The target is the DNA repair protein Rad50 from Aliarcobacter.

Target sequence: MITIQMKLKDIIEKIMIPKSKAFLNELDEMIKNHSSSEDDLEAKKDMEYFLEELQTILKAIDNNQINDKEAEEIYEKINFMLEMHENIHLDN

Starting minibinder: MRPPETEAEFREQLRESLGDPSAAYRVARAARDFPNPEELAREAVDYALEAGDPELAERMSWAHIPLL

Predicted starting complex, target first:
């Protein structure tokens, strides 16, 4: 049986973390090449914070500290974000 | 640049930020300060897509983190 906690952990580990790290790498390349702006540095801070929050959620799932309702709410927020990304990558 | 105080200012600043991905991220990030941040974040992404700039839309979509 697949629980909502298991679905949430799966989407975080297999989709959201890899995508977030890819964007972070892109920002790091801009900073490394001295082609970044103050706004890009703020984006990097945002992404680092987001990755820390994702790790915190994974730990809470592993420790049985997230109930079904909480897990569903987080899952919906992550799906909302992924839905925006999918629409961007549709053939236009 | 001053953060927008109204939805009308938010939309105006989005229009002015087209062609500047870094400024667009900053403007889209301002959605967090409104009572309806998810709606404004999606609106910003959709605006960039309607303008034919999917790279800008992707940059704006990341401004929507951390609404967790």
């Amino acid at each position: 049986m697949i629980t909502i906690q298991m679905k949430l952990k799966d989407i975080i580990e297999k989709i959201m973390i890899p995508k977030s790290k890819a964007f972070l790498n892109e920002l790091d390349e801009m900073i490394k090449n001295h082609s970044s702006s103050e706004d890009d540095l703020e984006a990097k801070k945002d992404m680092e914070y987001f990755l820390e929050e994702l790790q915190t959620i994974l730990k809470a799932i592993d420790n049985n500290q997230i109930n079904d309702k909480e897990a569903e709410e987080i899952y919906e927020k992550i799906n909302f974000m992924l839905e925006m990304h999918e629409n961007i990558h549709l053939d236009n | 640049m001053r953060p927008p105080e109204t939805e009308a200012e938010f939309r105006e600043q989005l229009r002015e930020s087209l062609g500047d991905p870094s400024a667009a991220y900053r403007v889209a990030r301002a959605a967090r300060d409104f009572p309806n941040p998810e709606e404004l974040a999606r609106e910003a992404v959709d605006y960039a897509l309607e303008a034919g700039d999917p790279e800008l839309a992707e940059r704006m979509s990341w401004a929507h983190i951390p609404l967790l």

All structures and binding changes here are computed predictions, and none has been confirmed by measurement.

True or false: compared with the starting binder, our first reference, Tyr25Arg/Glu55Arg/Arg59Lys/Ser61Ala changes binding very little?

Prediction: False; binding improves, and this mutant becomes the reference. Arg25 forms salt bridges with target Asp39 and Asp46, while Lys59 keeps the bridge to target Asp40 and adds Asp39. Arg55 reaches target Met30, and Ala61 trades a hydrogen bond to target His85 for contact with Met84. Better pairing with the acidic patch may contribute.

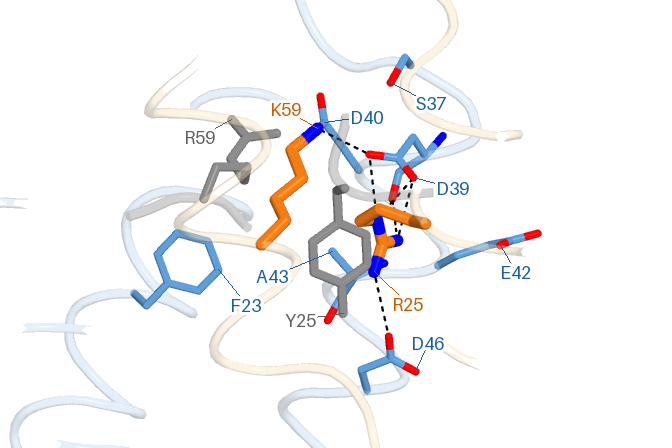
Arg59Lys and Tyr25Arg near target Asp39, Asp40 and Asp46, with old side chains gray, new ones orange and target residues blue. These views use one predicted model apiece and draw its polar contacts as dashes; the description keeps to bonds found in a majority of the models.

How is binding affected by Pro21Tyr/Ser22Asn?

Prediction: Negatively. Pro21 rests on target Asp39, whereas Tyr21 lies against target Ala43; position 22 stays peripheral. Binder Arg25 loses both target residues, so the bulky ring may be displacing it.

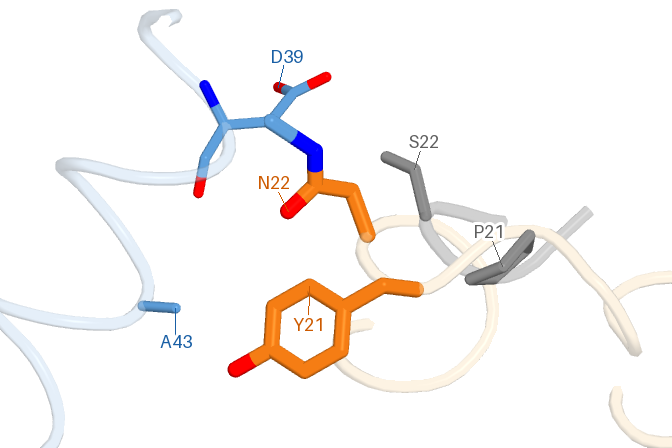
Pro21Tyr and Ser22Asn beside target Asp39 and Ala43.

With Glu58Pro/Leu68Asn, is binding tightened or loosened?

Prediction: Greatly loosened, by the look of it. In the reference, Glu58 meets target Phe23, and Leu68 meets target Glu53 and Ile57. The mutant cannot be placed reliably. Proline may disrupt helix 4, and polar asparagine may suit the isoleucine poorly.

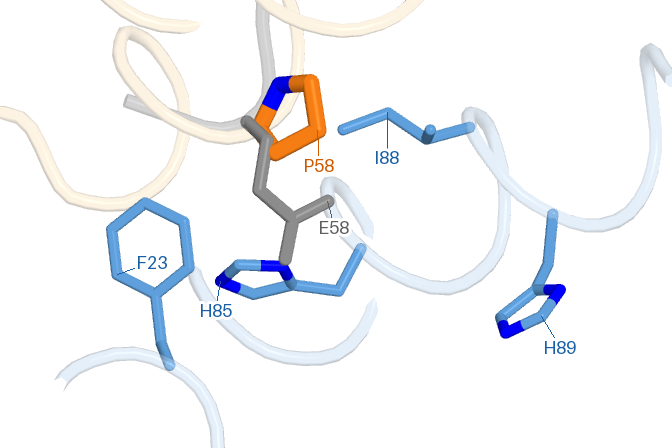
Glu58Pro near target Phe23, His85 and Ile88.

Would you say Pro21Glu/Arg25Leu/Arg29Asn/Trp62Leu binds more tightly or more loosely than the reference?

Prediction: More loosely. Trp62 fills a largely hydrophobic site including target Met16, Phe23, Met47 and Phe50, where the smaller Leu62 reaches only Phe23. Glu21 moves to target Met30, and both replaced arginines take their salt bridges with them. Lost packing, lost charge or both could be responsible.

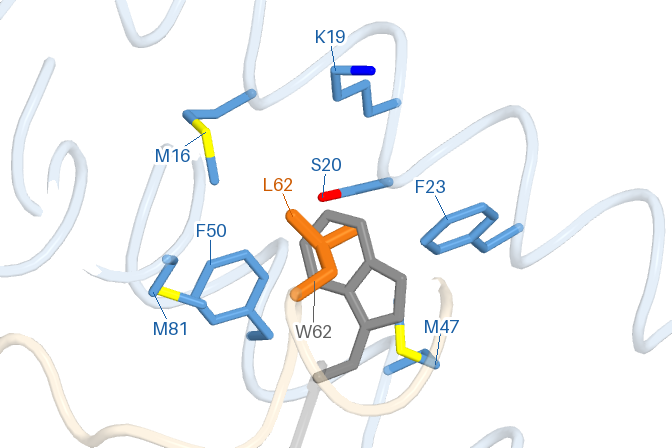
Trp62Leu among target Met16, Phe23, Met47 and Phe50.

Plainly put, does Arg29His/Arg42Lys/Leu49Trp/Glu58Leu help or harm binding?

Prediction: It harms binding badly. Trp49 and Leu58 spread over more of the target around Ile88, but His29 and Lys42 lack the arginines' salt bridges to target Asp46 and Glu83. Extra hydrophobic contact does not guarantee a gain.

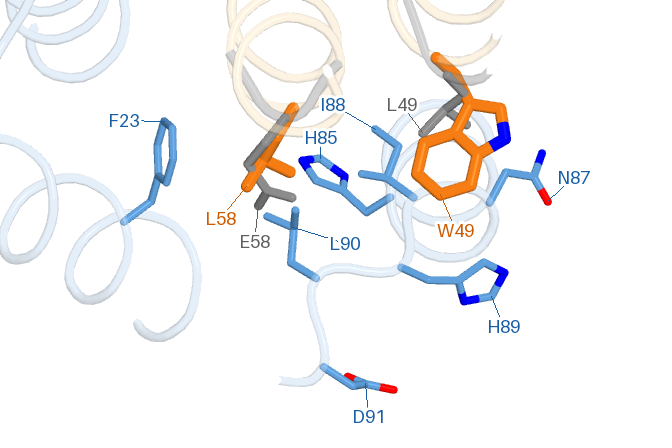
Glu58Leu and Leu49Trp near target Phe23, Ile88 and His89.

True or false: Ala41Pro/Ala57Ser/Lys59Leu/Leu67Ala leaves binding much like that of the reference?

Prediction: False; binding deteriorates sharply. No dependable bound structure emerges, so explanations are tentative. Leu59 cannot form lysine's salt bridges, Ala67 is probably too short to replace leucine against target Phe50, Ile57 and Ile78, and Pro41 may distort helix 3.

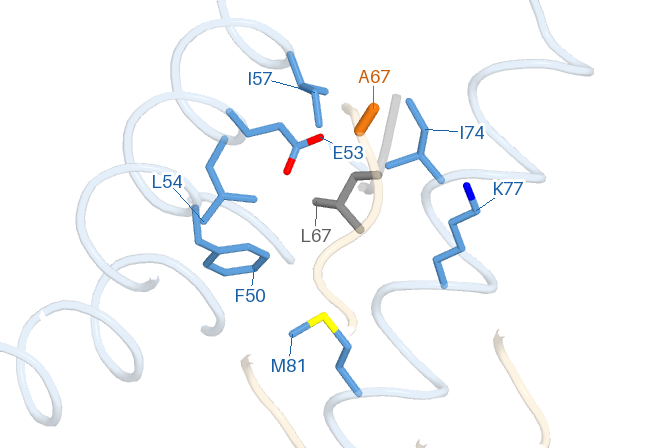
Leu67Ala laid onto the reference pose, near target Phe50, Ile57 and Lys77.

What effect does Arg25Tyr/Ala28Gly/Glu39Ala/Ala63Val have on binding?

Prediction: A positive one, making this the new reference. The restored Tyr25 gives up salt bridges but lies along target Asp39, Glu42 and Ala43 and hydrogen-bonds to Asp46. Val63 adds packing against target Asp46 and Met47, while binder positions 28 and 39 make no lasting contact. Binder Ser22 and Arg26 also gain polar links to target Asp39 and Glu38. No single edit can take the credit.

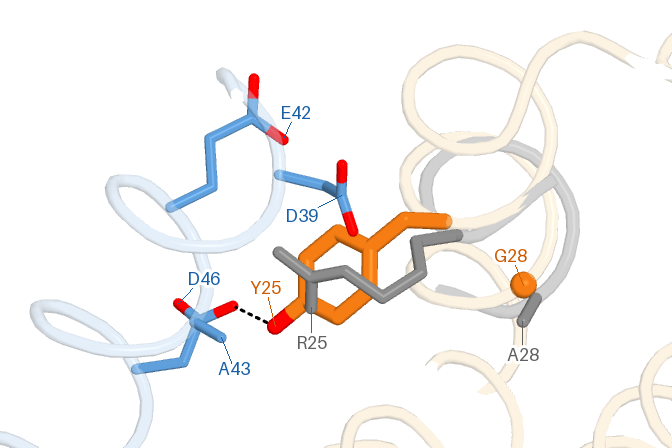
Arg25Tyr and Ala28Gly with target Asp39, Glu42, Ala43 and Asp46.

Does Arg55Gln/Glu58Asp tighten or loosen binding?

Prediction: It seems to loosen it. Arg55 leans on target Met30 and pairs with Asp40; neutral Gln55 does neither. Asp58 gains hydrogen bonds to target His85 and His89, apparently too little to compensate.

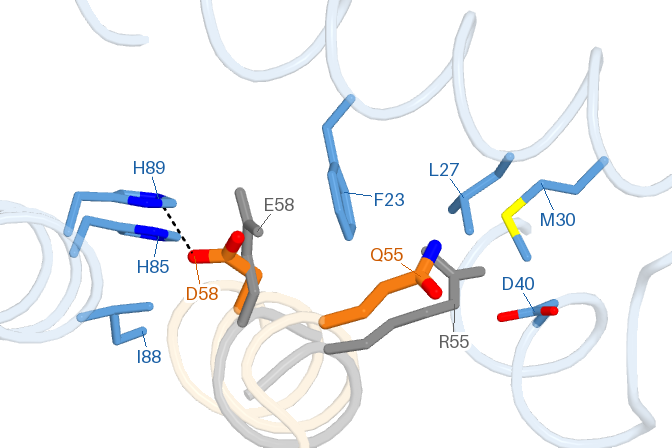
Glu58Asp and Arg55Gln near target Met30, Asp40, His85 and His89.

Would you expect Ser22Gly/Arg26Ala/Lys59Leu/Leu68Arg to bind more tightly or more loosely than the reference?

Prediction: Far more loosely. The first three edits remove hydrogen bonds and salt bridges to target Glu38, Asp39, Asp40 and Glu42, which suggests that this acidic stretch needs polar partners. Arg68 keeps the backbone hydrogen bond to target Glu53 but loses contact with Thr56.

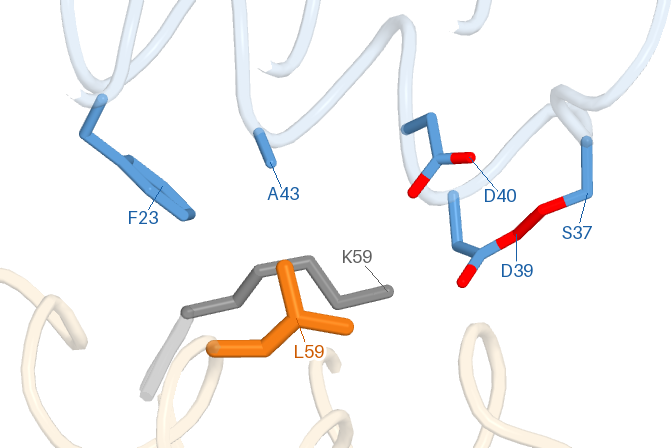
Lys59Leu beside target Phe23, Asp39 and Asp40.

Is Arg26Glu/Leu49Val/Ile65Val/Leu67Gly a help or a harm to binding?

Prediction: A considerable harm. Glu26 puts a negative charge beside target Glu42, formerly a salt-bridge partner. Val49 falls short of target Ile88, and Val65 shifts from target Lys77 and Phe80 to Met81. Gly67 vacates the hydrophobic site around target Phe50 and Ile57. Repulsion and lost packing plausibly add up.

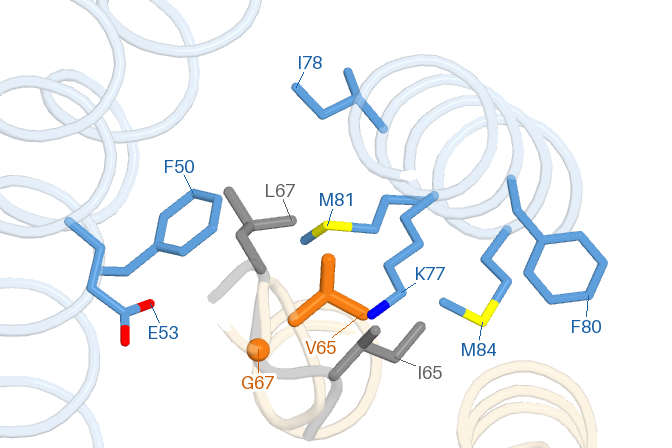
Leu67Gly and Ile65Val near target Phe50, Lys77, Phe80 and Met81.

True or false: Pro21Ala/Ser22Glu/Glu38Lys/Leu67Trp makes little difference to binding?

Prediction: False; binding deteriorates. The binder shifts on the target. Lys38 adds contact with target Lys77, but Glu22 loses serine's hydrogen bonds to target Asp39, and neither Ala21 nor Trp67 holds a contact. Tryptophan may simply be too large for leucine's site.

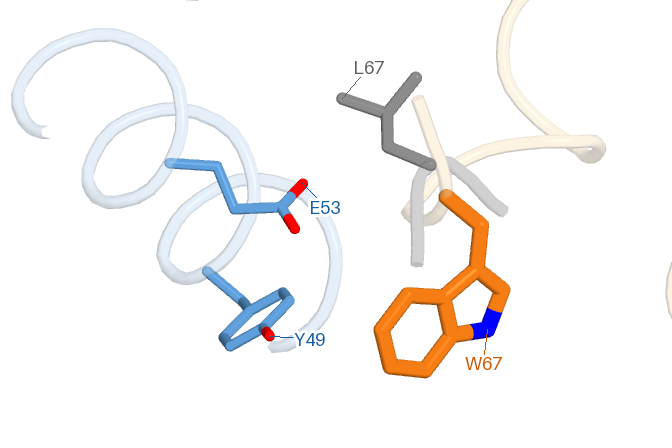
Leu67Trp near target Tyr49 and Glu53, with the reference binder laid onto the new pose.

How does binding respond to Glu43Phe/His64Leu?

Prediction: Very positively, and the mutant becomes the reference. Neither position touches the target consistently, before or after. Elsewhere, binder Ala41 gains contact with target Met84, while binder Arg26 and Val63 lose some packing. These contacts do not explain the large gain.

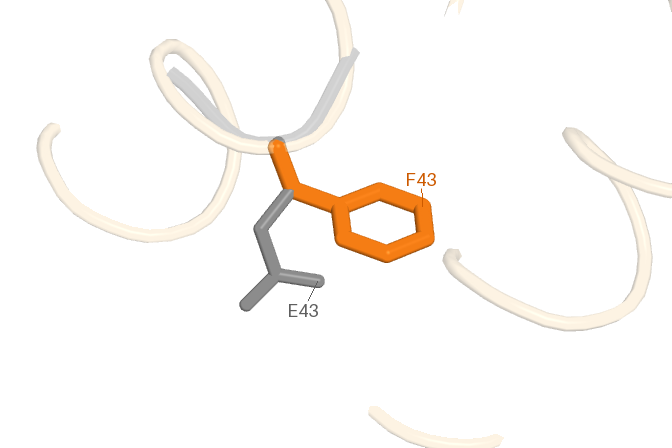
Glu43Phe, with no target residue close enough to be drawn.

With Arg32Met/Ala41Leu/Ala57Glu/Ala61Gly, does binding tighten or loosen?

Prediction: It appears to loosen greatly, and the mutant's placement is uncertain. In the reference, Arg32 only grazes the target, while the three alanines sit against target Met84, His85 and Ile88. Leucine and glutamate may crowd this close fit, and glycine may weaken helix 4.

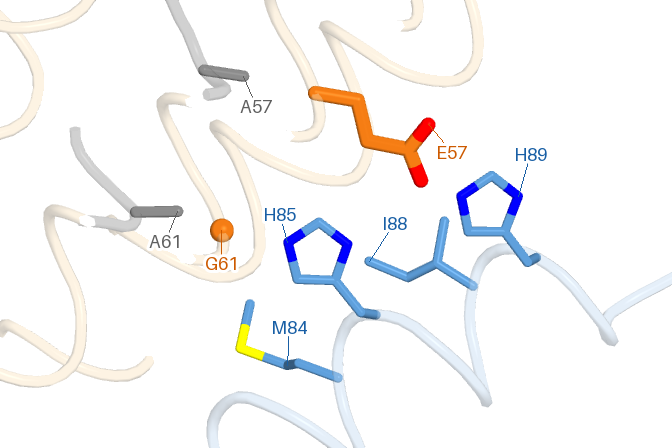
Ala61Gly and Ala57Glu facing target Met84, His85 and Ile88.

Could you say whether Arg26Lys/Arg55Asn/Lys59Phe/Leu68Trp binds more tightly or more loosely than the reference?

Prediction: Much more loosely. The first three edits lose salt bridges to target Glu38, Asp39 and Asp40, even though Lys26 stays positive. Phe59 adds packing on target Asp46 and Met47, and Trp68 extends to target Ala60, Ile66 and Ile74. Aromatic bulk seems a poor exchange for the charge pairs.

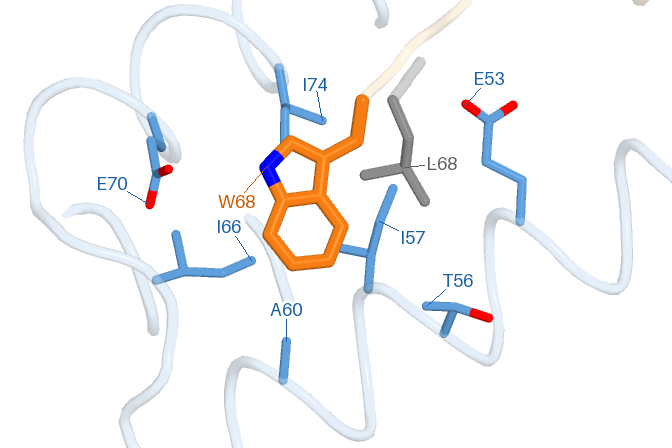
Leu68Trp among target Ile57, Ala60, Ile66 and Ile74.

In plain terms, does Ser22Met/Glu38Ala/Leu67Lys/Leu68Val help or harm binding?

Prediction: It harms it severely. Met22 swaps a hydrogen bond to target Asp39 for packing, while Ala38 and Val68 still reach target Phe80 and Ile57, respectively. Lys67 leaves leucine's hydrophobic site, probably because burying a charge there is costly.

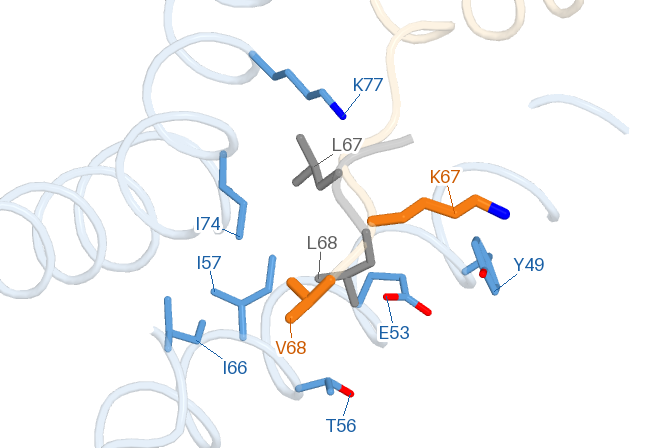
Leu67Lys and Leu68Val near target Tyr49, Glu53, Ile57 and Ile74.

True or false: Pro21Lys/Tyr25Lys/Lys59Trp/Ile65Glu hardly alters binding?

Prediction: False; binding deteriorates markedly, and no trustworthy complex is found. Pro21 is marginal in the reference, but the other edits remove the Tyr25 ring, the Lys59 charge and the hydrophobic Ile65 side chain that lies on target Lys77 and Phe80. Any of these could matter.

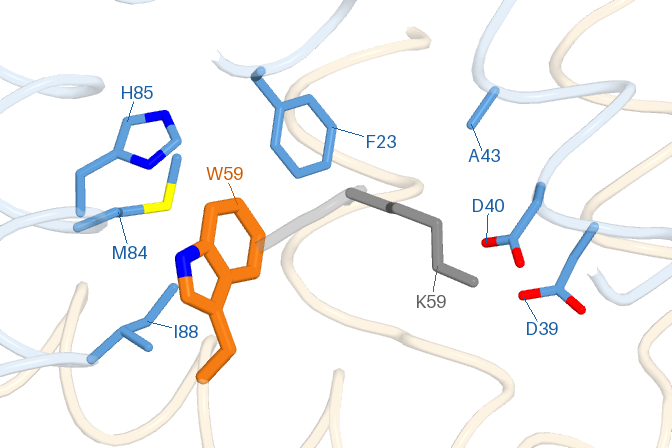
Lys59Trp laid onto the reference pose, near target Phe23, Asp39 and Asp40.

The best design overall is the Glu43Phe/His64Leu mutant, predicted to bind far better than the start and with a confidently modelled interface. Altogether it carries Ala28Gly/Glu39Ala/Glu43Phe/Glu55Arg/Arg59Lys/Ser61Ala/Ala63Val/His64Leu.

Final sequence: MRPPETEAEFREQLRESLGDPSAAYRVGRAARDFPNPEALARFAVDYALEAGDPRLAEKMAWVLIPLL

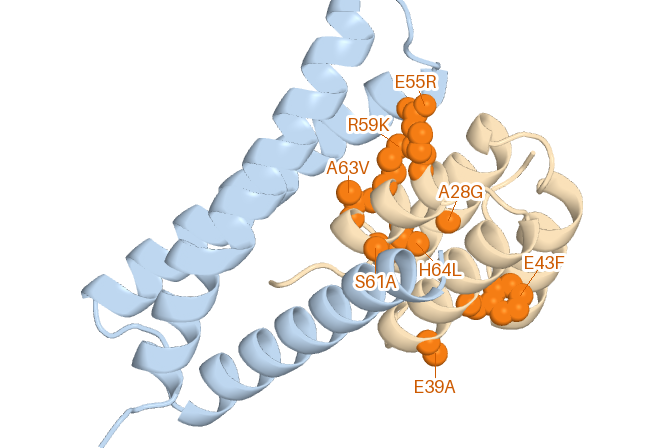
The final complex, with the target pale blue, the binder pale orange and side chains that differ from the start as orange spheres.

Against this target, the predictions favor positive side chains at binder positions 26, 29, 55 and 59, facing target Glu38, Asp39, Asp40 and Asp46, supported by hydrogen bonds from binder Ser22 and Tyr25. They favor two hydrophobic anchors: a large aromatic, Trp62, against target Phe23 and Met47, and a medium aliphatic, Leu67, against target Phe50, Ile57 and Ile78, flanked by binder Ile65 and Leu68. Along target Met84 to Ile88, they favor small alanines at binder positions 41, 57 and 61, beside Val45 and Leu49. Binder Phe43 and Leu64 are favored as a pair, for unclear reasons.

Since the edits came in groups, advice on any one position is an inference. Still, the predictions argue against trading salt bridges for bulk, placing acids opposite the acidic patch, adding prolines within helices 3 and 4, shrinking Trp62, or replacing Leu67 with something tiny, charged or much larger.